User: The target is gamma-soluble NSF attachment protein, or possibly one domain of it: MAAQKINEGLEHLAKAEKYLKTGFLKWKPDYDSAASEYGKAAVAFKNAKQFEQAKDACLREAVAHENNRALFHAAKAYEQAGMMLKVSNTVSKWLWRYSELANS

The starting binder is an antibody Fv: VH: QVQLVQSGAEVKKPGSSVKVSCRASGGTFTDYDFSWVRQAPGQGLEWMGGIDPESGSTHYAQKFQGRVTITADASTSTAYMELSSLRSEDTAVYYCARFTGYYDLFEGRSNRAMDYWGQGTLVTVSS VL: AIRMTQSPSSVSASVGDRVTITCRASQSIGYELAWYQQKPGKAPKLLIYSADRLESGVPSRFSGSGSGTDFTLTISSLQPEDFATYYCQQDSDSDGTFGPGTKVDIK

Backbone model:
């Protein structure tokens, strides 16, 4: 059901946010685990046809991969975010970002 | 809604120890670090150390290393600070504070601060 | 360890004045700086985190700026409830070092 898939997406967002917490000895976020949970959230939202939420989760996944210096995975996540959008201006911005990462 | 409630004022003799408690409510205790900060009369704020209740890991300011012990009990949502070998210079108000650290992915910056504070505990050290 | 300084140590001001307080770190701390307000007999209260981000519920007359080693807290139009002592704090390393404080008094 769509409602259960939405709740699944929200649970994965919450898990991702926990991996971004820092503390006295956890000086760096766990970007890799955060990106993984954002990706799972994006899939859950896509399956629930919540394309705006799926796009936001893909974008968060992409930025987490960038922070982790995983540029290949960041580019893939930006591409997925673009596929969720229907507005040409926003798609153009993300295609530019994707092209920039692929050429570096 | 978030509250940190500390134990009451104490009068101590030089050479003894004091243990101050800080009970947290209105959040998930193990999701946050907790810090202890003191303030001598008429003086500024002095950070003493902190704890991650989830792992039990601590970090102490160099000045207090060896005299301060910070602990946490997740079952009671309570942090503790114990200061040993007390001197008159240790007369101060002792605060606990919740430390929040969160990385803003889009800004590329950490958001780190002590967002909630206890009411303070006056510890007086006199002979 | 990172040392923090504040300037001025005190300031006398009238309601409606613009007040500027500076904080300097002995080495770069990026944006890892917070500002706290403390009134007599009360616990400190968070005003600004990450150098320039306003905490929820804090009046917009408070603002922060700076990065690296030099930081500023500004009160655009001083109100009667703003007479207090203001502290900066760095958290760039494992220590949470405070500045010495700036007292804002009524003129």
């Amino acid at each position: 059901m769509a409602a259960q898939k939405i709740n699944e997406g929200l649970e994965h967002l919450a898990k991702a946010e926990k991996y971004l917490k820092t503390g006295f000895l956890k000086w760096k976020p766990d970007y890799d685990s955060a990106a993984s949970e954002y990706g799972k959230a994006a899939v859950a939202f896509k399956n629930a046809k919540q394309f705006e939420q799926a796009k936001d989760a893909c974008l968060r996944e992409a930025v987490a991969h960038e922070n982790n210096r995983a540029l290949f995975h960041a580019a893939k996540a930006y591409e997925q975010a673009g596929m969720m959008l229907k507005v040409s201006n926003t798609v153009s911005k993300w295609l530019w970002r994707y092209s920039e990462l692929a050429n570096s | 809604q978030v509250q940190l409630v500390q134990s009451g004022a104490e009068v101590k003799k030089p050479g003894s120890s004091v243990k101050v408690s800080c009970r947290a409510s209105g959040g998930t205790f193990t999701d946050y670090d907790f810090s202890w900060v003191r303030q001598a009369p008429g003086q500024g704020l002095e950070w003493m150390g902190g704890i991650d209740p989830e792992s039990g890991s601590t970090h102490y300011a160099q000045k207090f290393q060896g005299r301060v012990t910070i602990t946490a009990d997740a079952s009671t949502s309570t942090a503790y600070m114990e200061l040993s070998s007390l001197r008159s210079e240790d007369t101060a108000v002792y605060y606990c504070a919740r430390f929040t650290g969160y990385y803003d992915l889009f800004e590329g910056r950490s958001n780190r601060a002590m967002d909630y504070w206890g009411q303070g505990t006056l510890v007086t050290v006199s002979s | 360890a990172i040392r923090m300084t504040q300037s001025p140590s005190s300031v006398s001001a009238s309601v409606g004045d613009r007040v500027t307080i500076t904080c300097r770190a002995s080495q770069s701390i990026g944006y890892e700086l917070a500002w706290y307000q403390q009134k007599p007999g009360k616990a400190p209260k968070l005003l600004i985190y990450s150098a320039d981000r306003l905490e929820s519920g804090v009046p917009s007359r408070f603002s922060g700026s700076g990065s690296g080693t030099d930081f500023t807290l500004t009160i655009s139009s001083l109100q009667p409830e703003d007479f207090a002592t203001y502290y900066c704090q760095q958290d760039s390393d494992s220590d949470g070092t405070f500045g010495p404080g700036t007292k804002v008094d009524i003129k």

Where do they meet?

Expert: The site includes a target loop, running through Thr22, Phe24 and Trp27, and neighboring helical residues such as Leu20, Tyr38, Val63 and Asn67. All structures and binding changes here are computed predictions, with no laboratory measurement behind them.

Binder residues are marked HC or LC, for heavy or light chain, and numbered sequentially along each; unmarked residues are the target's. Each mutant is made from, and compared with, the template, meaning the best design so far.

User: Could HC Gly108Arg boost binding?

Expert: Yes, the model predicts stronger binding. Glycine at this CDR-H3 position makes no steady contact, whereas arginine reaches Glu66 and forms a salt bridge. Placing a positive charge by this acidic helix residue probably explains the gain. The mutant becomes the template.

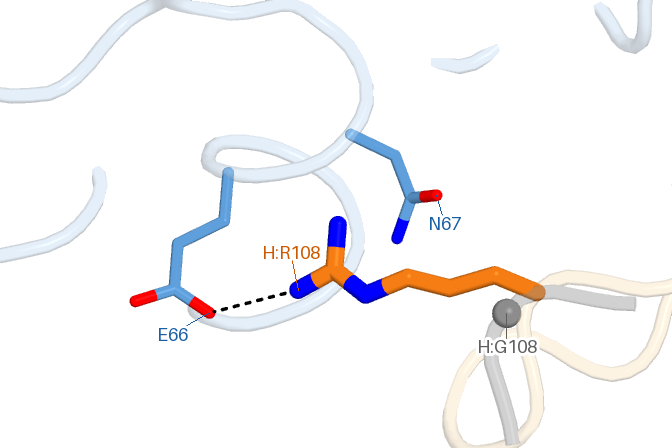
HC Gly108Arg near Glu66 and Asn67, with the old side chain gray, the new one orange and target residues blue. Throughout, dashed lines are the polar contacts of just the one model drawn; a bond that most other predictions lack is treated as absent in the text.

User: Suppose HC Arg112Ile is introduced. What happens?

Expert: Predicted binding weakens sharply. This CDR-H3 arginine hydrogen-bonds to Thr22 and the Gly23 backbone, which isoleucine's shorter, nonpolar side chain cannot do. The mutant has no reliable modelled placement, so blaming those bonds is an inference. Arginine stays.

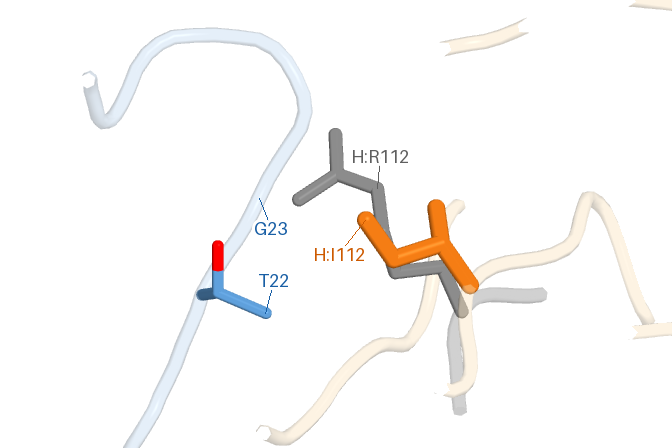
HC Arg112Ile beside Thr22 and Gly23.

User: Any binding penalty from LC Asp91Asn?

Expert: None is predicted, and no bonus either. Neither residue keeps steady contact with the target from this CDR-L3 position. Elsewhere, HC Trp47 loses its packing on Phe24 and HC Arg112 its bond to Thr22, apparently at little cost. The template is unchanged.

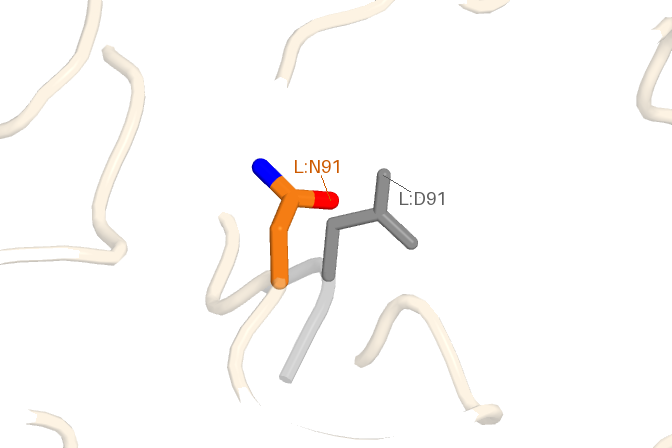
LC Asp91Asn, with no target residue close enough to draw.

User: Could HC Asp31Phe improve affinity?

Expert: No, predicted affinity falls steeply. In CDR-H1, the aspartate forms a salt bridge with Lys18, and its backbone hydrogen-bonds to Lys21. Phenylalanine leaves the model unsure how the proteins fit, plausibly because a bulky, uncharged ring suits these lysines poorly. Aspartate stays.

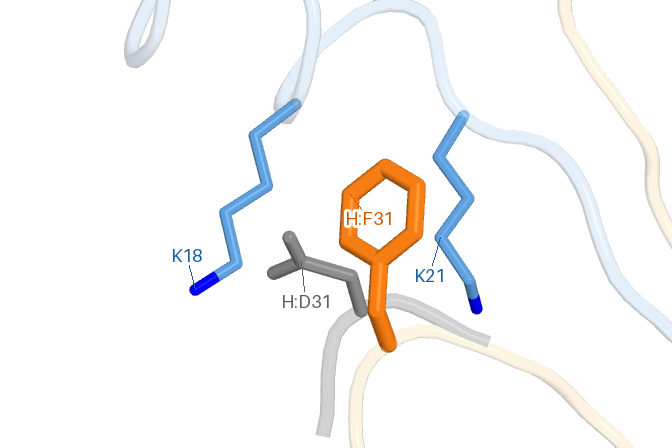
HC Asp31Phe beside Lys18 and Lys21.

User: What would LC Ser94Glu do to binding?

Expert: Very little, by the prediction. The CDR-L3 serine only grazes Phe24 and Leu25, while the longer glutamate lies against Trp27. That contact offers no charge partner and seems to add little, so serine remains.

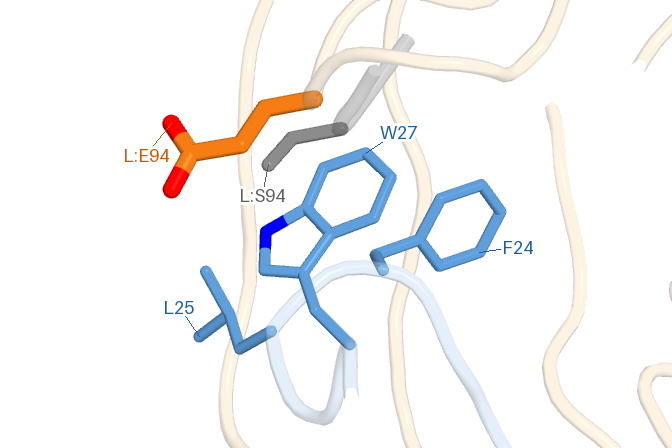
LC Ser94Glu near Phe24, Leu25 and Trp27.

User: Does HC Ser110Tyr carry a binding penalty?

Expert: No, it brings a predicted bonus. Serine in this part of CDR-H3 just brushes Thr22. Tyrosine packs against Thr22, Lys26 and Pro29 and hydrogen-bonds to the Trp27 backbone, so a broad ring with a polar tip appears to suit the loop.

HC Leu105 also gains packing on Asn67, and HC Arg112 on Phe24 and Lys26, though HC Asp31 loses its bond to Lys21. This mutant is the new template.

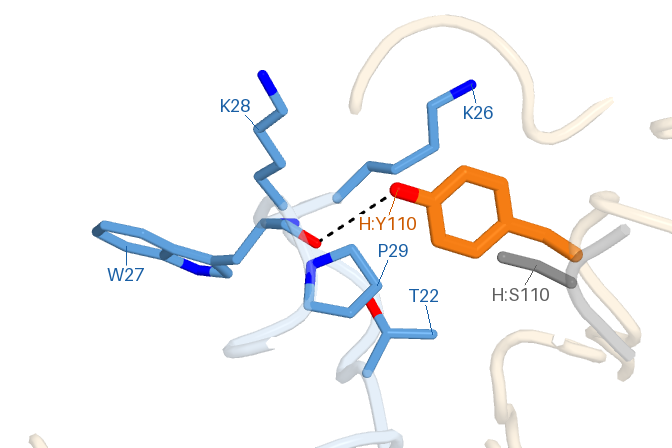
HC Ser110Tyr among Thr22, Lys26, Trp27, Lys28 and Pro29.

User: Could HC Tyr110Glu strengthen binding?

Expert: No, the model expects weaker binding. Glutamate keeps the Thr22 contact but gives up Lys26, Pro29 and the bond to Trp27, and HC Arg112 comes off Phe24 and Lys26. Like serine, it covers less of the loop, which suggests that tyrosine's ring matters. Tyrosine stays.

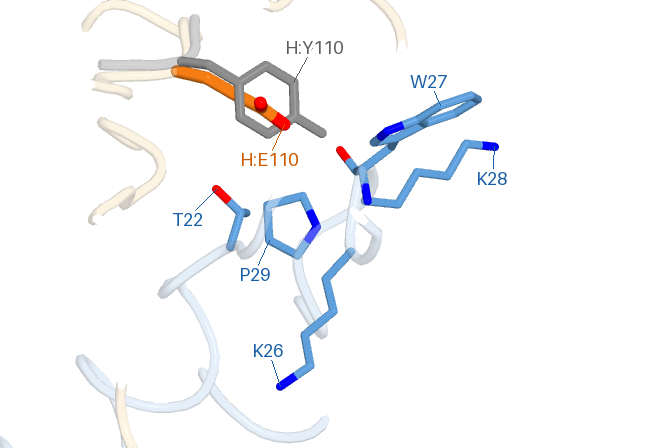
HC Tyr110Glu among Thr22, Lys26, Trp27, Lys28 and Pro29.

User: Suppose the binder carries HC Gly50Tyr. What then?

Expert: Predicted binding hardly changes. The CDR-H2 glycine is only marginally in touch with Phe24, and tyrosine packs against it. Other binder residues already surround Phe24, so another ring may be redundant. The template keeps glycine.

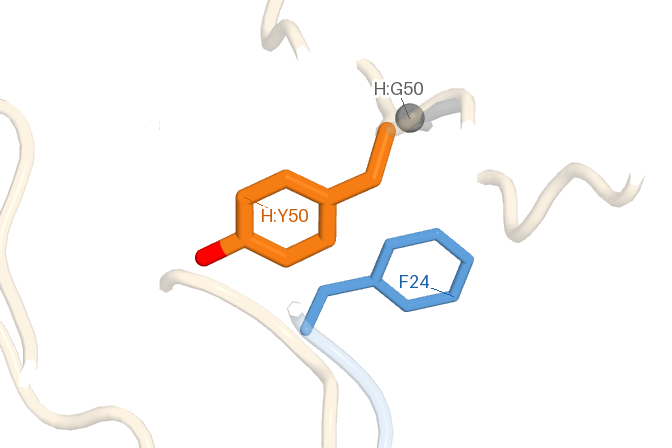
HC Gly50Tyr next to Phe24.

User: Any cost to binding from HC Asp33Gln?

Expert: Yes, a predicted penalty. Both residues pack on Gly23 and Phe24 from CDR-H1 and hydrogen-bond to the Phe24 backbone. The losses lie elsewhere: HC His59 leaves Phe24, HC Tyr110 leaves Lys26, and HC Arg112 loses its bond to Gly23. The longer, neutral side chain may unsettle its neighbors. Aspartate is retained.

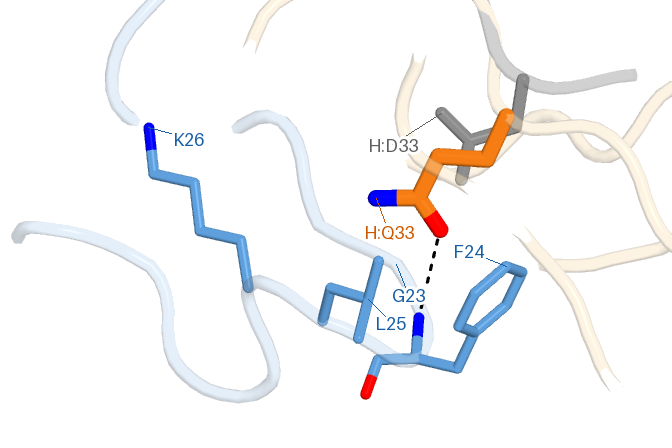
HC Asp33Gln near Gly23, Phe24, Leu25 and Lys26.

User: Could HC Phe106Leu raise affinity?

Expert: No, computed affinity drops. From CDR-H3, phenylalanine rests on Arg60 and Val63, while leucine reaches only Arg60. Next door, HC Leu105 loses both its packing and its backbone bond with Asn67. The larger, flat ring probably helps seat this stretch against the helix, and it stays.

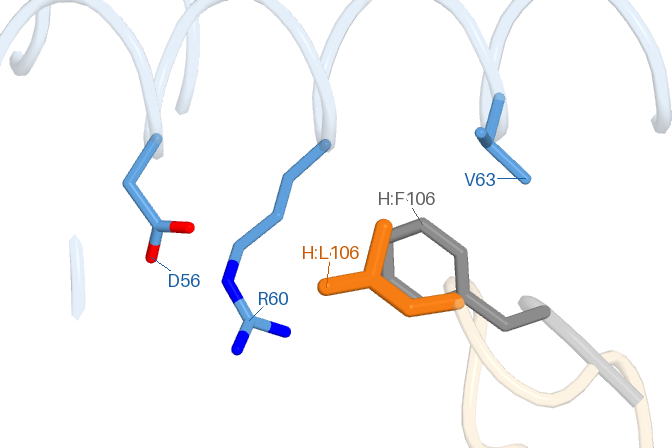
HC Phe106Leu near Asp56, Arg60 and Val63.

User: What happens with HC Gly101Asn?

Expert: The model predicts weaker binding. This CDR-H3 glycine pairs backbone to backbone with Thr22. Asparagine packs on Thr22 and still bonds to its backbone, but the main-chain pairing goes.

HC Asp33 and HC Asp52 gain salt bridges with Lys21, yet HC Asp33 loses its Phe24 bond, and both it and HC Phe99 leave Gly23. A side chain here seems to disturb a close fit, so glycine remains.

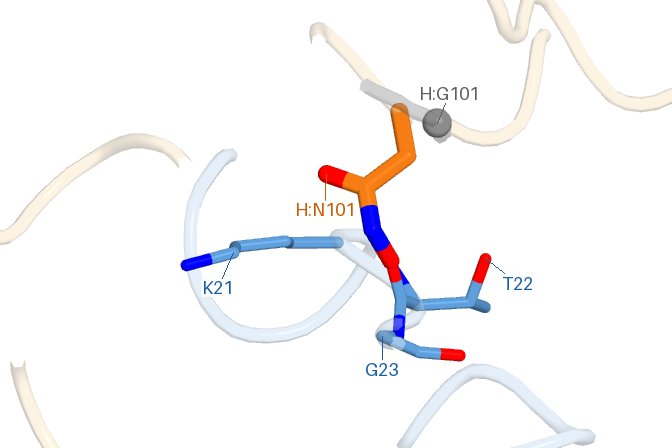
HC Gly101Asn beside Lys21, Thr22 and Gly23.

User: Is there a binding penalty for LC Glu32Arg?

Expert: Yes, according to the prediction. The CDR-L1 glutamate packs on Lys26 and forms a salt bridge with it; arginine lies against Trp27 instead. HC Tyr110 and HC Arg112 also trade Lys26 for Trp27, and the latter leaves Phe24. A long, positive side chain may be unwelcome near Lys26. The template stands.

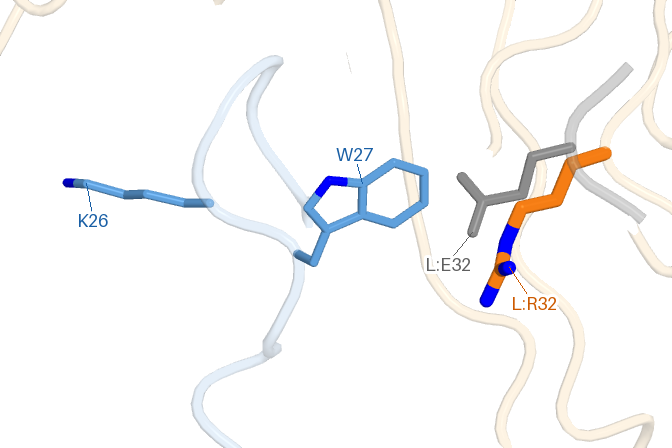
LC Glu32Arg near Lys26 and Trp27.

User: Could LC Glu32Pro boost binding?

Expert: Yes, predicted binding improves, although proline gives up the Lys26 salt bridge and has no steady target contact. HC Ser35 gains packing on Phe24, HC Tyr102 gains a backbone bond to Thr22, and HC Tyr110 moves from Lys26 to Trp27. Meanwhile, HC Asp33 leaves Gly23 and HC His59 leaves Phe24.

Losing the bridge therefore cannot alone explain the arginine result. Compact, rigid proline may let the loops settle better, but the contacts do not establish this. The mutant becomes the template.

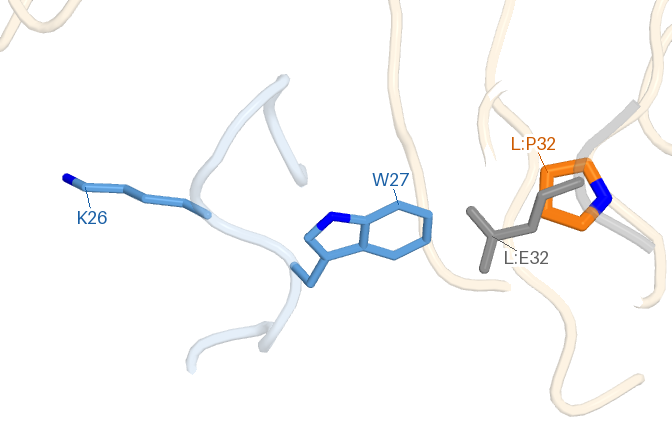
LC Glu32Pro near Lys26 and Trp27.

User: Suppose HC Leu105Glu is introduced. How does binding respond?

Expert: It is predicted to weaken greatly. This CDR-H3 leucine nestles among Leu20, Tyr31, Tyr38, Ala64 and Asn67, with a backbone bond to Asn67. With glutamate, no trustworthy arrangement emerges. Burying a charge in this largely hydrophobic pocket is probably costly. Leucine stays.

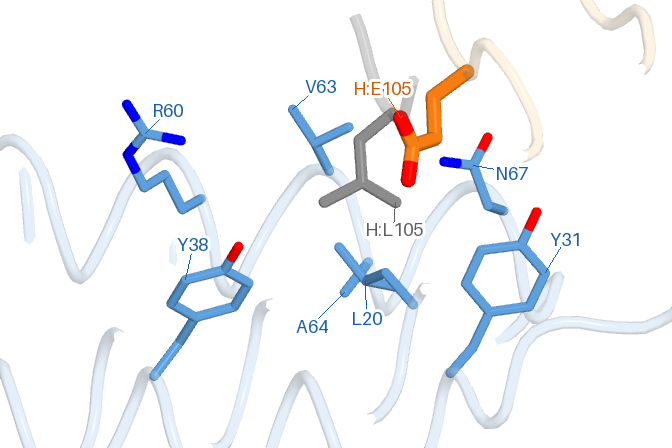
HC Leu105Glu among Leu20, Tyr31, Tyr38, Arg60, Val63, Ala64 and Asn67.

User: Any binding penalty from HC Phe99His?

Expert: Yes, the predicted penalty is large. Phenylalanine in CDR-H3 covers Gly23 and Phe24, while histidine keeps only Phe24. HC Asp33 loses its bond to Phe24 and HC Ser35 its packing there. New contacts, including HC Ser57 with Leu25 and HC Tyr110 with Pro29, do not compensate. The smaller, more polar ring seems to support the target loop poorly, and phenylalanine is kept.

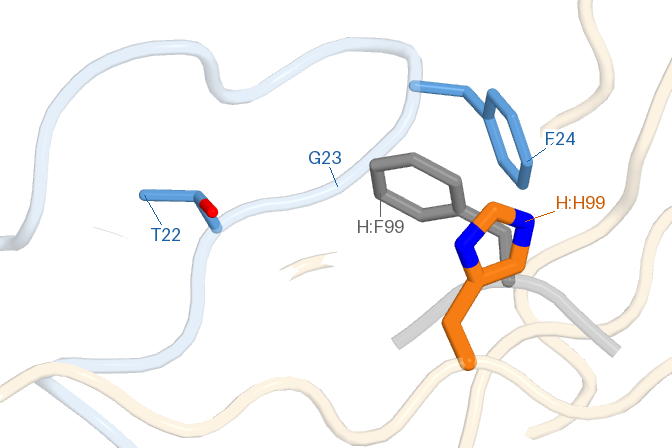
HC Phe99His beside Thr22, Gly23 and Phe24.

User: Could HC Arg108Lys improve binding?

Expert: No, predicted binding stays level. Lysine lacks arginine's steady salt bridge with Glu66 and only skims Asn67. A positive charge in the vicinity may be enough without that exact pairing. Arginine remains in the template.

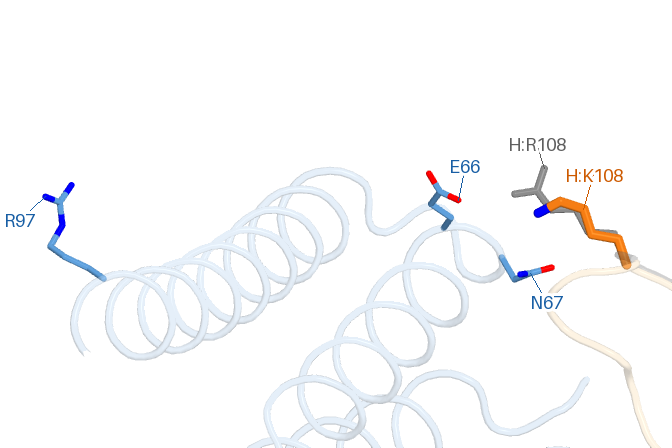
HC Arg108Lys near Glu66, Asn67 and Arg97.

User: And what would HC Arg108Tyr do?

Expert: It would weaken binding, the model predicts. Tyrosine packs on Asn67 but loses the Glu66 salt bridge. Both uncharged residues, glycine and tyrosine, trail arginine while lysine matches it, suggesting that charge counts for more than bulk. Arginine stays.

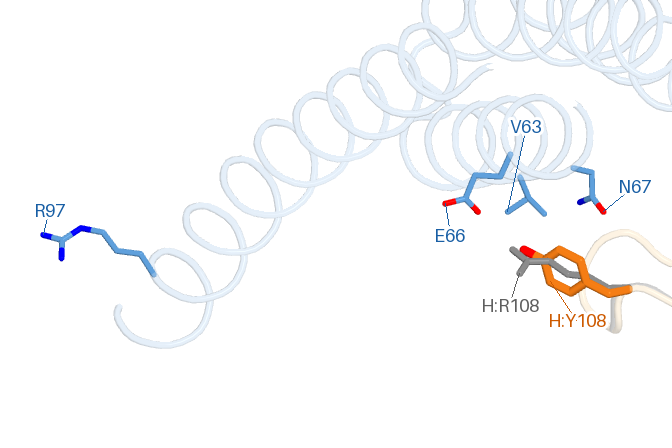
HC Arg108Tyr near Val63, Glu66, Asn67 and Arg97.

User: Does HC Asp33Asn cost any binding?

Expert: Yes, a great deal in the prediction. Aspartate packs on Phe24 and bonds to its backbone; with asparagine, the model cannot place the binder with confidence. Asparagine is nearly the same size, and glutamine also does worse, so the negative charge probably matters. The contacts do not explain why asparagine suffers more. The template is unchanged.

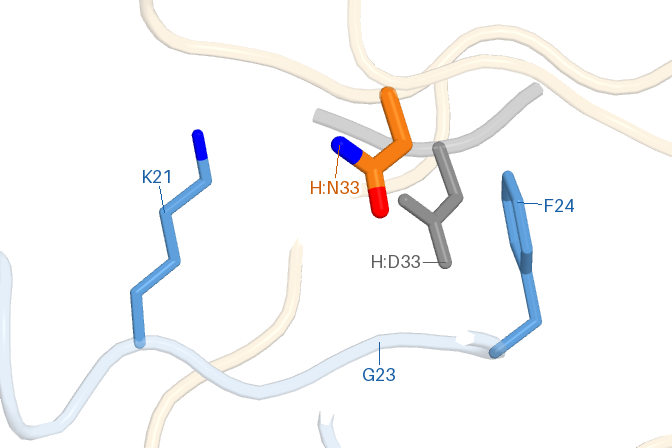
HC Asp33Asn near Lys21, Gly23 and Phe24.

User: Which design comes out best overall?

Expert: The one carrying HC Gly108Arg, HC Ser110Tyr and LC Glu32Pro. Its predicted binding is far better than the starting binder's, although the modelled interface is only moderately confident and real binding is unknown.

Its sequence is: VH: QVQLVQSGAEVKKPGSSVKVSCRASGGTFTDYDFSWVRQAPGQGLEWMGGIDPESGSTHYAQKFQGRVTITADASTSTAYMELSSLRSEDTAVYYCARFTGYYDLFERRYNRAMDYWGQGTLVTVSS VL: AIRMTQSPSSVSASVGDRVTITCRASQSIGYPLAWYQQKPGKAPKLLIYSADRLESGVPSRFSGSGSGTDFTLTISSLQPEDFATYYCQQDSDSDGTFGPGTKVDIK

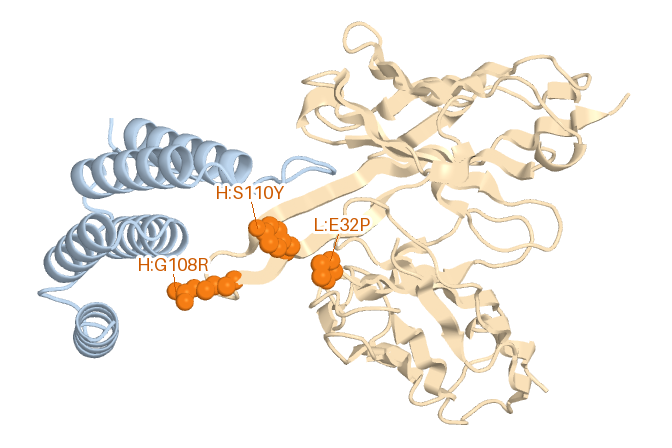
The final complex, with the target pale blue, the binder pale orange and side chains that differ from the start as orange spheres.

User: What does this target want from a binder?

Expert: Along the loop from Thr22 to Trp27, the predictions favor backbone hydrogen bonds backed by close packing. That means aspartate at HC 33, phenylalanine at HC 99, glycine at HC 101, tyrosine at HC 110 and arginine at HC 112. Nearby, they prefer aspartate at HC 31 and compact proline at LC 32.

Against the helices, they favor hydrophobic leucine at HC 105, an aromatic ring at HC 106 and a positive charge at HC 108, near Glu66. HC Tyr103 also bonds to Leu20 and Asn67, though no mutant tests it.

The predictions argue most strongly against a charge in the HC 105 pocket, neutralizing HC Asp33, a more polar ring at HC 99, and hydrophobic replacements for HC Asp31 or HC Arg112. They also disfavor glutamate at HC 110, arginine at LC 32 and adding a side chain at HC 101. Extra contact alone, as at HC 50 or LC 94, brings no predicted gain.